Side-chain swaps in a minibinder against a four helix bundle protein

A lone tryptophan sits in the middle of a helical face on the target, a four helix bundle protein from Gammaproteobacteria, and an 88-residue minibinder gathers several side chains around it. All structures and binding outcomes here are computed rather than measured, so they may be mistaken.

Target sequence: MLFEKLKIWQRSARLACDVIELFEGNRNFALKDQILRSSLSVPSNISEGEERETLKEKIRFYYYAKGSCGELLTQLLIAIETSSVPKEPALILVKETREIAKVIATIIQKDKRKK

Starting binder: MSLFEEIEKEAKKLAKKGKRKEVKEALKEFKKAMDKYKKKKTKESKEKLVGAAMRLFQLLHGLFQEHGSKELVKLIVKLLKLFFKISS

The two are predicted to dock like this:
Amino acid sequence: MLFEKLKIWQRSARLACDVIELFEGNRNFALKDQILRSSLSVPSNISEGEERETLKEKIRFYYYAKGSCGELLTQLLIAIETSSVPKEPALILVKETREIAKVIATIIQKDKRKK
Amino acid sequence: MSLFEEIEKEAKKLAKKGKRKEVKEALKEFKKAMDKYKKKKTKESKEKLVGAAMRLFQLLHGLFQEHGSKELVKLIVKLLKLFFKISS
């Protein structure tokens, strides 16, 4: 379990870097600011959950991380629909965002069974 | 100026004394973990490196949430890329 949580943190941090780079030079400043914050919130909420002393608090922060994935996914799809970013690189990040959300959901369900 | 000196400088601009101290200690721990992992790549040294990276990231992200510094975001990305390069 610890090893899986370290892996999902690294994976989400890498996704955040890739998203920020996709928007480098982008002039849609409102969307860029929102997506920058959403992408960094995923690994941040995972990190915060791992610092909590109780399982209940850890699960809460993992739910926040999953919620941030949902926000990021929506923002990426809006960017694609409005032609604000190159479509193919953005679709790769959409797929990765969905996969990370699935992994987070699995971790949450496993942690819930320990209670 | 090194990445670590840039991070410290930005933290001094943005953070109150207690938070600056936490960032300074987290940087020190990350540098130690990085050097140890470079010398001897074990599961233990990798886990320490990842843990130190997570802690430093969380502190810097907290400062970003409070202040919205564009320079801090650039430094966070540079830190993460350094971590990925070392830990691969």
């Amino acid at each position: 379990m610890l090893f899986e949580k370290l892996k999902i943190w690294q994976r989400s941090a890498r996704l955040a870097c890739d998203v920020i780079e996709l928007f480098e030079g982008n002039r849609n400043f409102a969307l860029k600011d929102q997506i920058l914050r959403s992408s960094l919130s995923v690994p941040s909420n995972i990190s915060e959950g791992e610092e909590r002393e109780t399982l209940k608090e850890k699960i809460r922060f993992y739910y926040y991380a999953k919620g941030s994935c949902g926000e990021l996914l929506t923002q990426l799809l809006i960017a694609i629909e409005t032609s604000s970013v190159p479509k193919e690189p953005a679709l790769i990040l959409v797929k990765e965002t969905r996969e990370i959300a699935k992994v987070i959901a699995t971790i949450i369900q496993k942690d819930k069974r320990k209670k | 100026m090194s990445l670590f000196e840039e991070i410290e400088k930005e933290a001094k601009k943005l953070a109150k004394k207690g938070k600056r101290k936490e960032v300074k200690e987290a940087l020190k721990e990350f540098k130690k973990a990085m050097d140890k992992y470079k010398k001897k790549k074990t599961k233990e040294s990798k886990e320490k490196l990842v843990g130190a990276a997570m802690r430093l990231f969380q502190l810097l992200h907290g400062l970003f949430q409070e202040h919205g510094s564009k320079e801090l975001v650039k430094l966070i990305v540079k830190l993460l890329k350094l971590f990925f390069k070392i830990s691969s």

The tryptophan is target W9. Binder helix 3 lies across it and the stretch from target L36 to E51, while binder helix 4 runs from W9 toward target E21. Each design is made from the template, meaning the best binder so far, and is compared with it.

The first design is D35->A, on binder helix 2, where the aspartate makes no lasting contact with the target. It scores level with the template, and the swap is not kept. Alanine makes no lasting contact either, which probably explains the indifference.

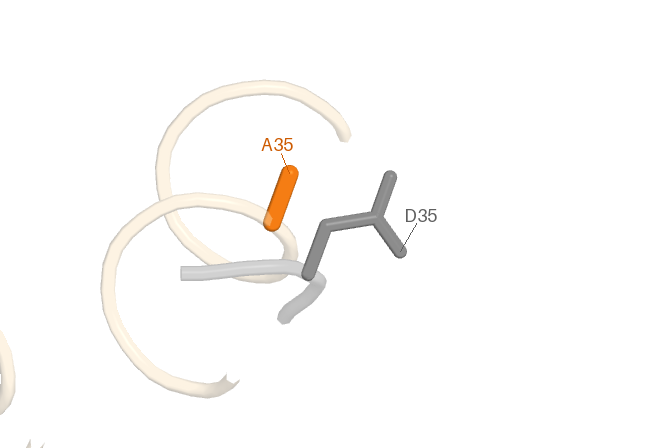
D35->A, with the old side chain gray and the new one orange; target residues, blue in close-ups, are too distant to be drawn. The close-ups each come from a single predicted structure, whose polar contacts are dashed; the text goes by what most predictions agree on, which may be fewer bonds.

H61->D changes a helix 3 histidine that rests against target L40 and S44 and hydrogen bonds to S44. The modelled interface improves greatly, and this becomes the template. Aspartate keeps those contacts, while binder Q65 now lies against target R37 and hydrogen bonds with it, and binder V73 leaves target L36. The shorter side chain may let this end of the helix settle closer, and its charge may suit the nearby arginine.

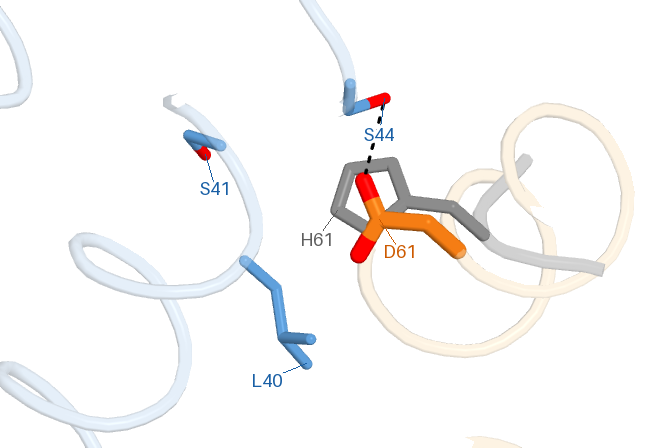
H61->D beside target L40, S41 and S44.

On helix 4, F84->Y adds a hydroxyl to a ring lying against target A13 and R14. The design is predicted to bind far worse and is dropped. The binder can no longer be placed reliably on the target, so there are no contacts to interpret; possibly the site has no room or polar partner for the hydroxyl.

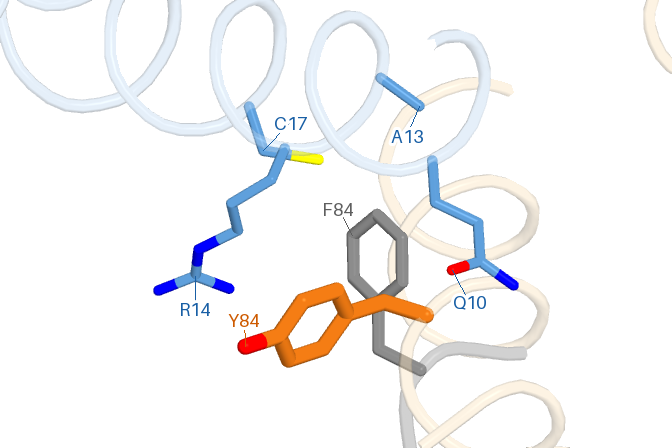
F84->Y with target Q10, A13, R14 and C17.

D61->Q puts a longer, neutral side chain in place of the aspartate touching target L40 and S44. It scores far below the template. Glutamine touches both residues and keeps the S44 hydrogen bond, so the contacts do not explain the loss, though extra length and flexibility may be costly here.

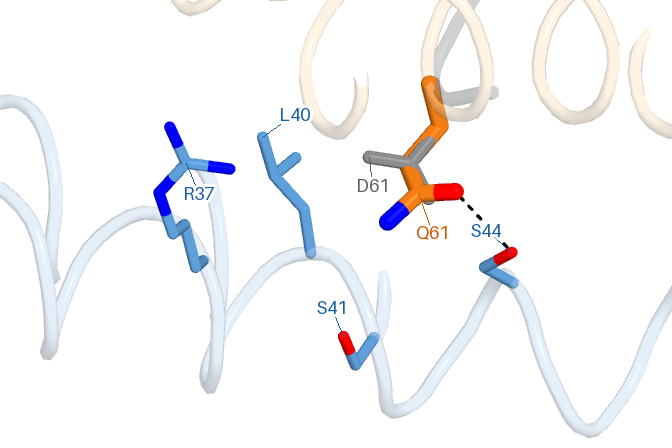
D61->Q near target R37, L40, S41 and S44.

Binder L80 sits among target W9, A13 and C17, and L80->A cuts it back to a methyl group. The modelled interface deteriorates, so leucine stays. Alanine only grazes C17, and although binder I76 gains target L40, binder F57 loses target L40, P43 and S44. The leucine's bulk seems to support packing on both binder helices.

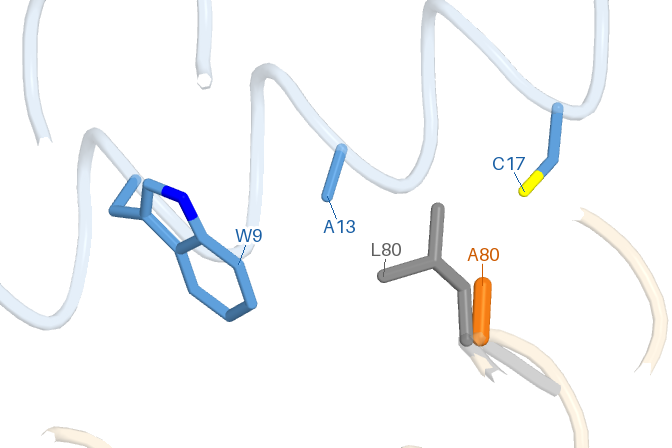
L80->A opposite target W9, A13 and C17.

D61->N + F64->Y alters both the aspartate at target L40 and S44 and a phenylalanine spanning target L36, R37 and L40. Predicted binding is about the same, and the template stands. Asparagine retains just the S44 hydrogen bond, and tyrosine touches only L40. The pair is tolerated despite sparser contacts, but its two effects cannot be separated.

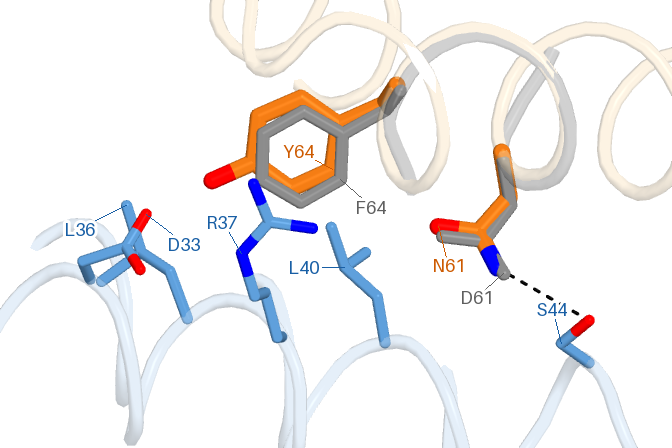
D61->N + F64->Y with target D33, L36, R37, L40 and S44.

G51->K gives a side chain to a helix 3 position with no consistent target contact. The design scores above the template and replaces it. The lysine reaches target L2, probably using its hydrocarbon stem against the leucine. Replacing glycine may also steady the helix.

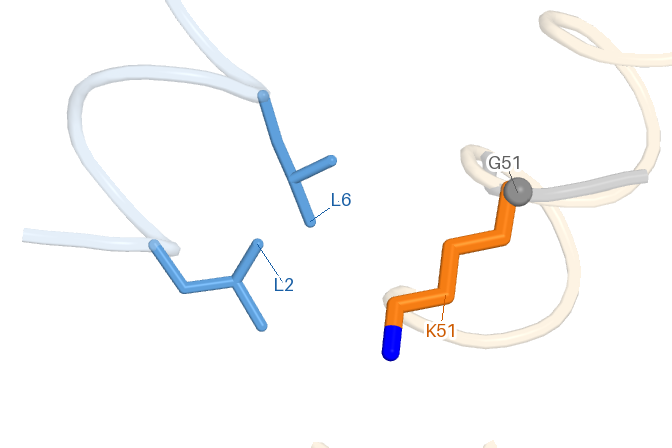
G51->K near target L2 and L6.

G68->Y replaces another binder glycine, a loop residue that just brushes target R37. This one is predicted to bind worse and is set aside. Tyrosine does lie against R37, and binder Q58 gains packing with target E48, so the contacts alone give no reason. The loop may need a backbone shape that glycine adopts more easily.

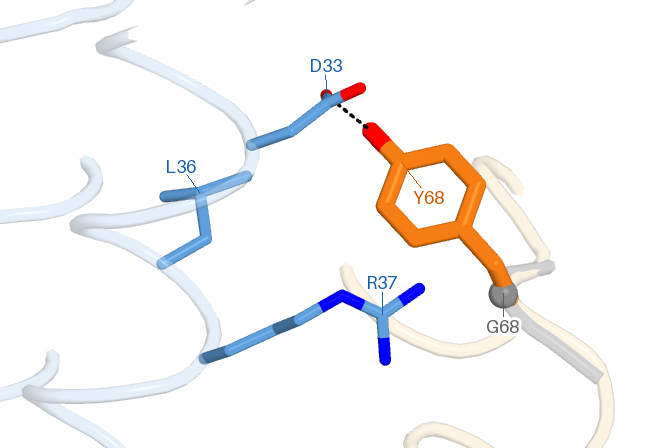
G68->Y with target D33, L36 and R37.

In D61->E + K81->M, the swaps fall on the aspartate at target L40 and S44 and on a lysine that forms a salt bridge with target E21. The modelled interface deteriorates sharply, and neither is kept. Glutamate preserves the aspartate's contacts, whereas methionine loses the bridge and hardly reaches target C17. The missing charge pair could be responsible, as could a side chain of glutamine's length at position 61.

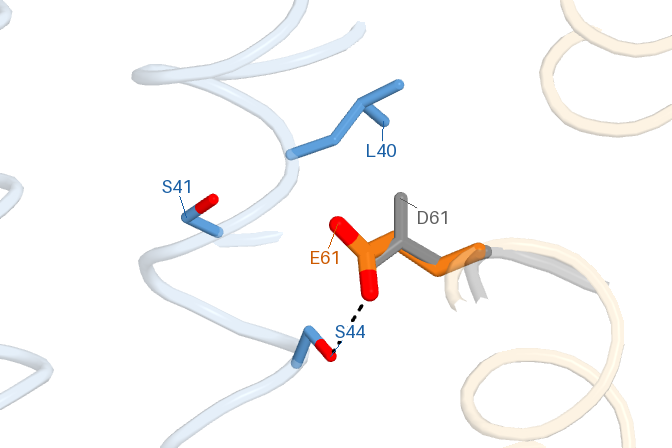
The D61->E swap beside target L40, S41 and S44.

A53->M + Q58->R enlarges two helix 3 residues: an alanine against target W9, and a glutamine that touches target S47 and hydrogen bonds to E48. The result scores far below the template. Arginine reaches target F3 and forms salt bridges with E48 and E51, but methionine holds no steady contact, binder E47 loses target L6, and binder V50 loses L6 and W9. Methionine may be too large beside the tryptophan, although arginine could also be shifting the helix.

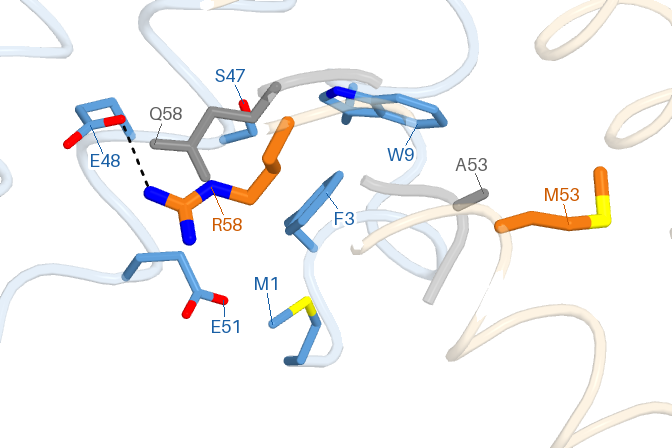
A53->M + Q58->R with target F3, W9, S47, E48 and E51.

D61->H + F64->Y returns histidine to the aspartate's place at target L40 and S44, and adds a hydroxyl to the ring over target L36, R37 and L40. The prediction hardly moves, leaving the template as it is. Histidine keeps the local contacts and tyrosine loses L36; binder Q65 gives up its hydrogen bonds with R37, while binder R55 bridges to target E51. Given the earlier gap between histidine and aspartate, the tyrosine or the presence of binder K51 may compensate.

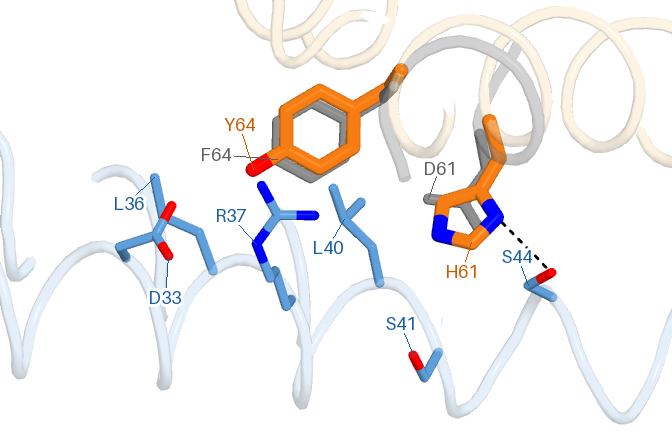
D61->H + F64->Y among target L36, R37, L40, S41 and S44.

V50->I adds a carbon to a binder valine resting on target L6 and W9. It ties with the template, and valine stays. Isoleucine holds both contacts and adds target Q10, suggesting that either branched hydrophobic residue fits.

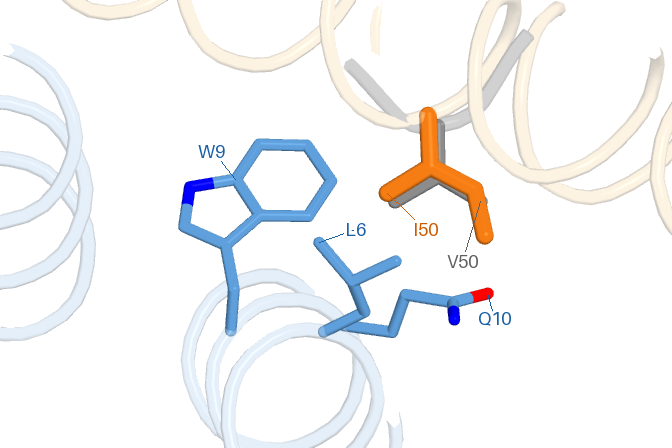
V50->I against target L6, W9 and Q10.

E29->N + Q58->L pairs a helix 2 glutamate lacking steady target contact with the glutamine at target S47 and E48. The modelled interface improves, and both swaps enter the template. Leucine gives up the hydrogen bond and lies across target S44, S47 and E48, binder R55 forms a salt bridge with target E51, and N29 stays out of contact. Leucine's packing is a plausible cause, but neither swap is tested alone.

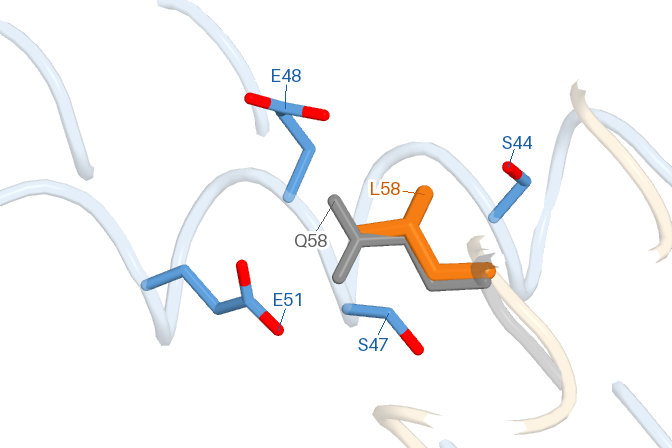
The Q58->L swap with target S44, S47, E48 and E51.

E22->Q removes a charge from a helix 2 residue that does not engage the target. Predicted binding is essentially unchanged, and the swap is left out. Glutamine also stays clear of the target, so this charge seems to matter little.

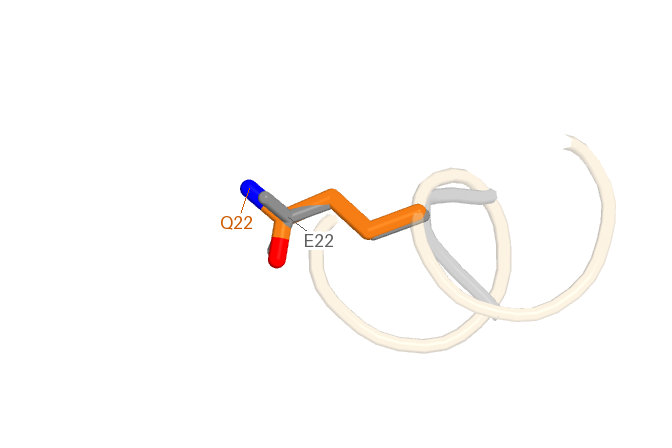
E22->Q, with no target residue near enough to draw.

K81->R exchanges the binder's partner in the salt bridge with target E21. The design scores about even with the template, which keeps lysine. Arginine makes the same bridge, so either positive side chain appears to serve.

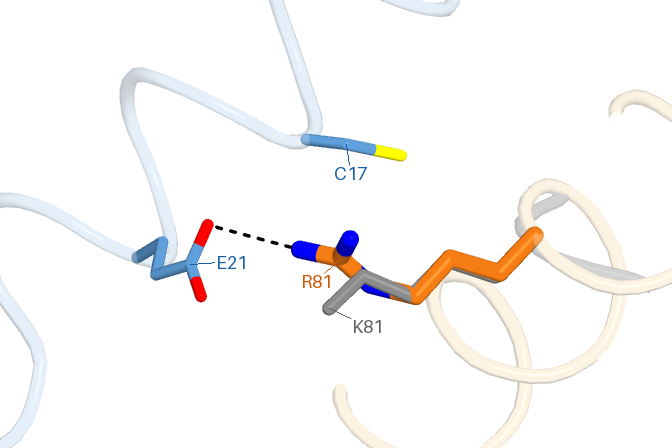
K81->R near target C17 and E21.

K21->E + D61->H reverses a binder helix 2 charge with no regular target contact and replaces the aspartate that touches and hydrogen bonds to target S44. The modelled interface holds about steady, and the template is retained. The new glutamate finds no partner, while histidine keeps S44 and adds target L40. Binder L58 trades target S44 for E51, and binder Q65 loses its backbone hydrogen bonds with target R37. These gains and losses may roughly cancel.

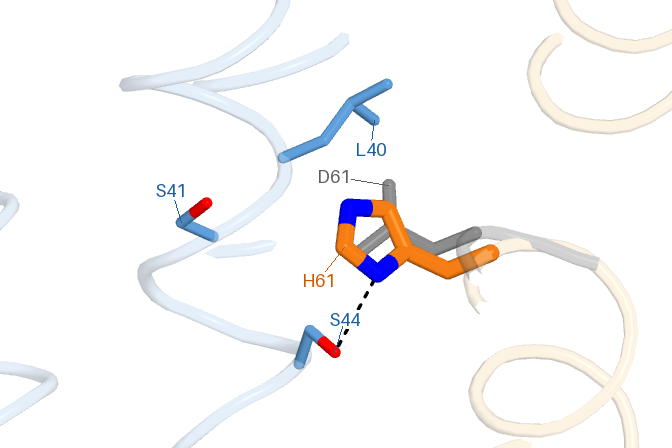
The D61->H swap beside target L40, S41 and S44.

The best design overall carries E29->N + G51->K + Q58->L + H61->D. It is predicted to bind far better than the start, and its interface is modelled with confidence.

Final binder: MSLFEEIEKEAKKLAKKGKRKEVKEALKNFKKAMDKYKKKKTKESKEKLVKAAMRLFLLLDGLFQEHGSKELVKLIVKLLKLFFKISS

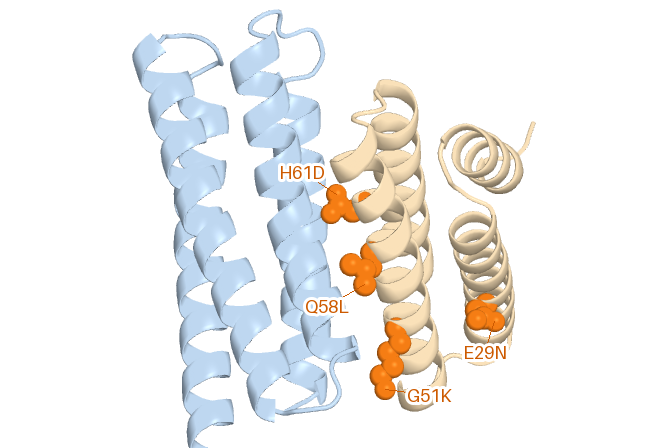
The final complex, with the target pale blue, the binder pale orange and the side chains that differ from the start as orange spheres.

The predictions favor a hydrophobic core of binder A53, M54, F57, L80 and F83 around target W9, flanked by valine or isoleucine at 50, F64 over target L36 to L40, and F84 against target A13 and R14. Of these, M54, F57 and F83 are never swapped, so their role is inferred from contacts alone. At the edges, the favored binder has lysine at 51 reaching target L2, leucine at 58 across target S44 to E48, and positive residues at 55 and 81 facing target E51 and E21.

At binder position 61, the predictions favor a compact hydrogen-bonding partner for target S44. Aspartate has the best support, though asparagine and histidine keep pace when combined with other swaps. They disfavor glutamine there, as well as alanine at 80, tyrosine at 84 and tyrosine in place of the loop glycine at 68. They also argue against combining glutamate at 61 with loss of the charge at 81, or methionine at 53 with arginine at 58.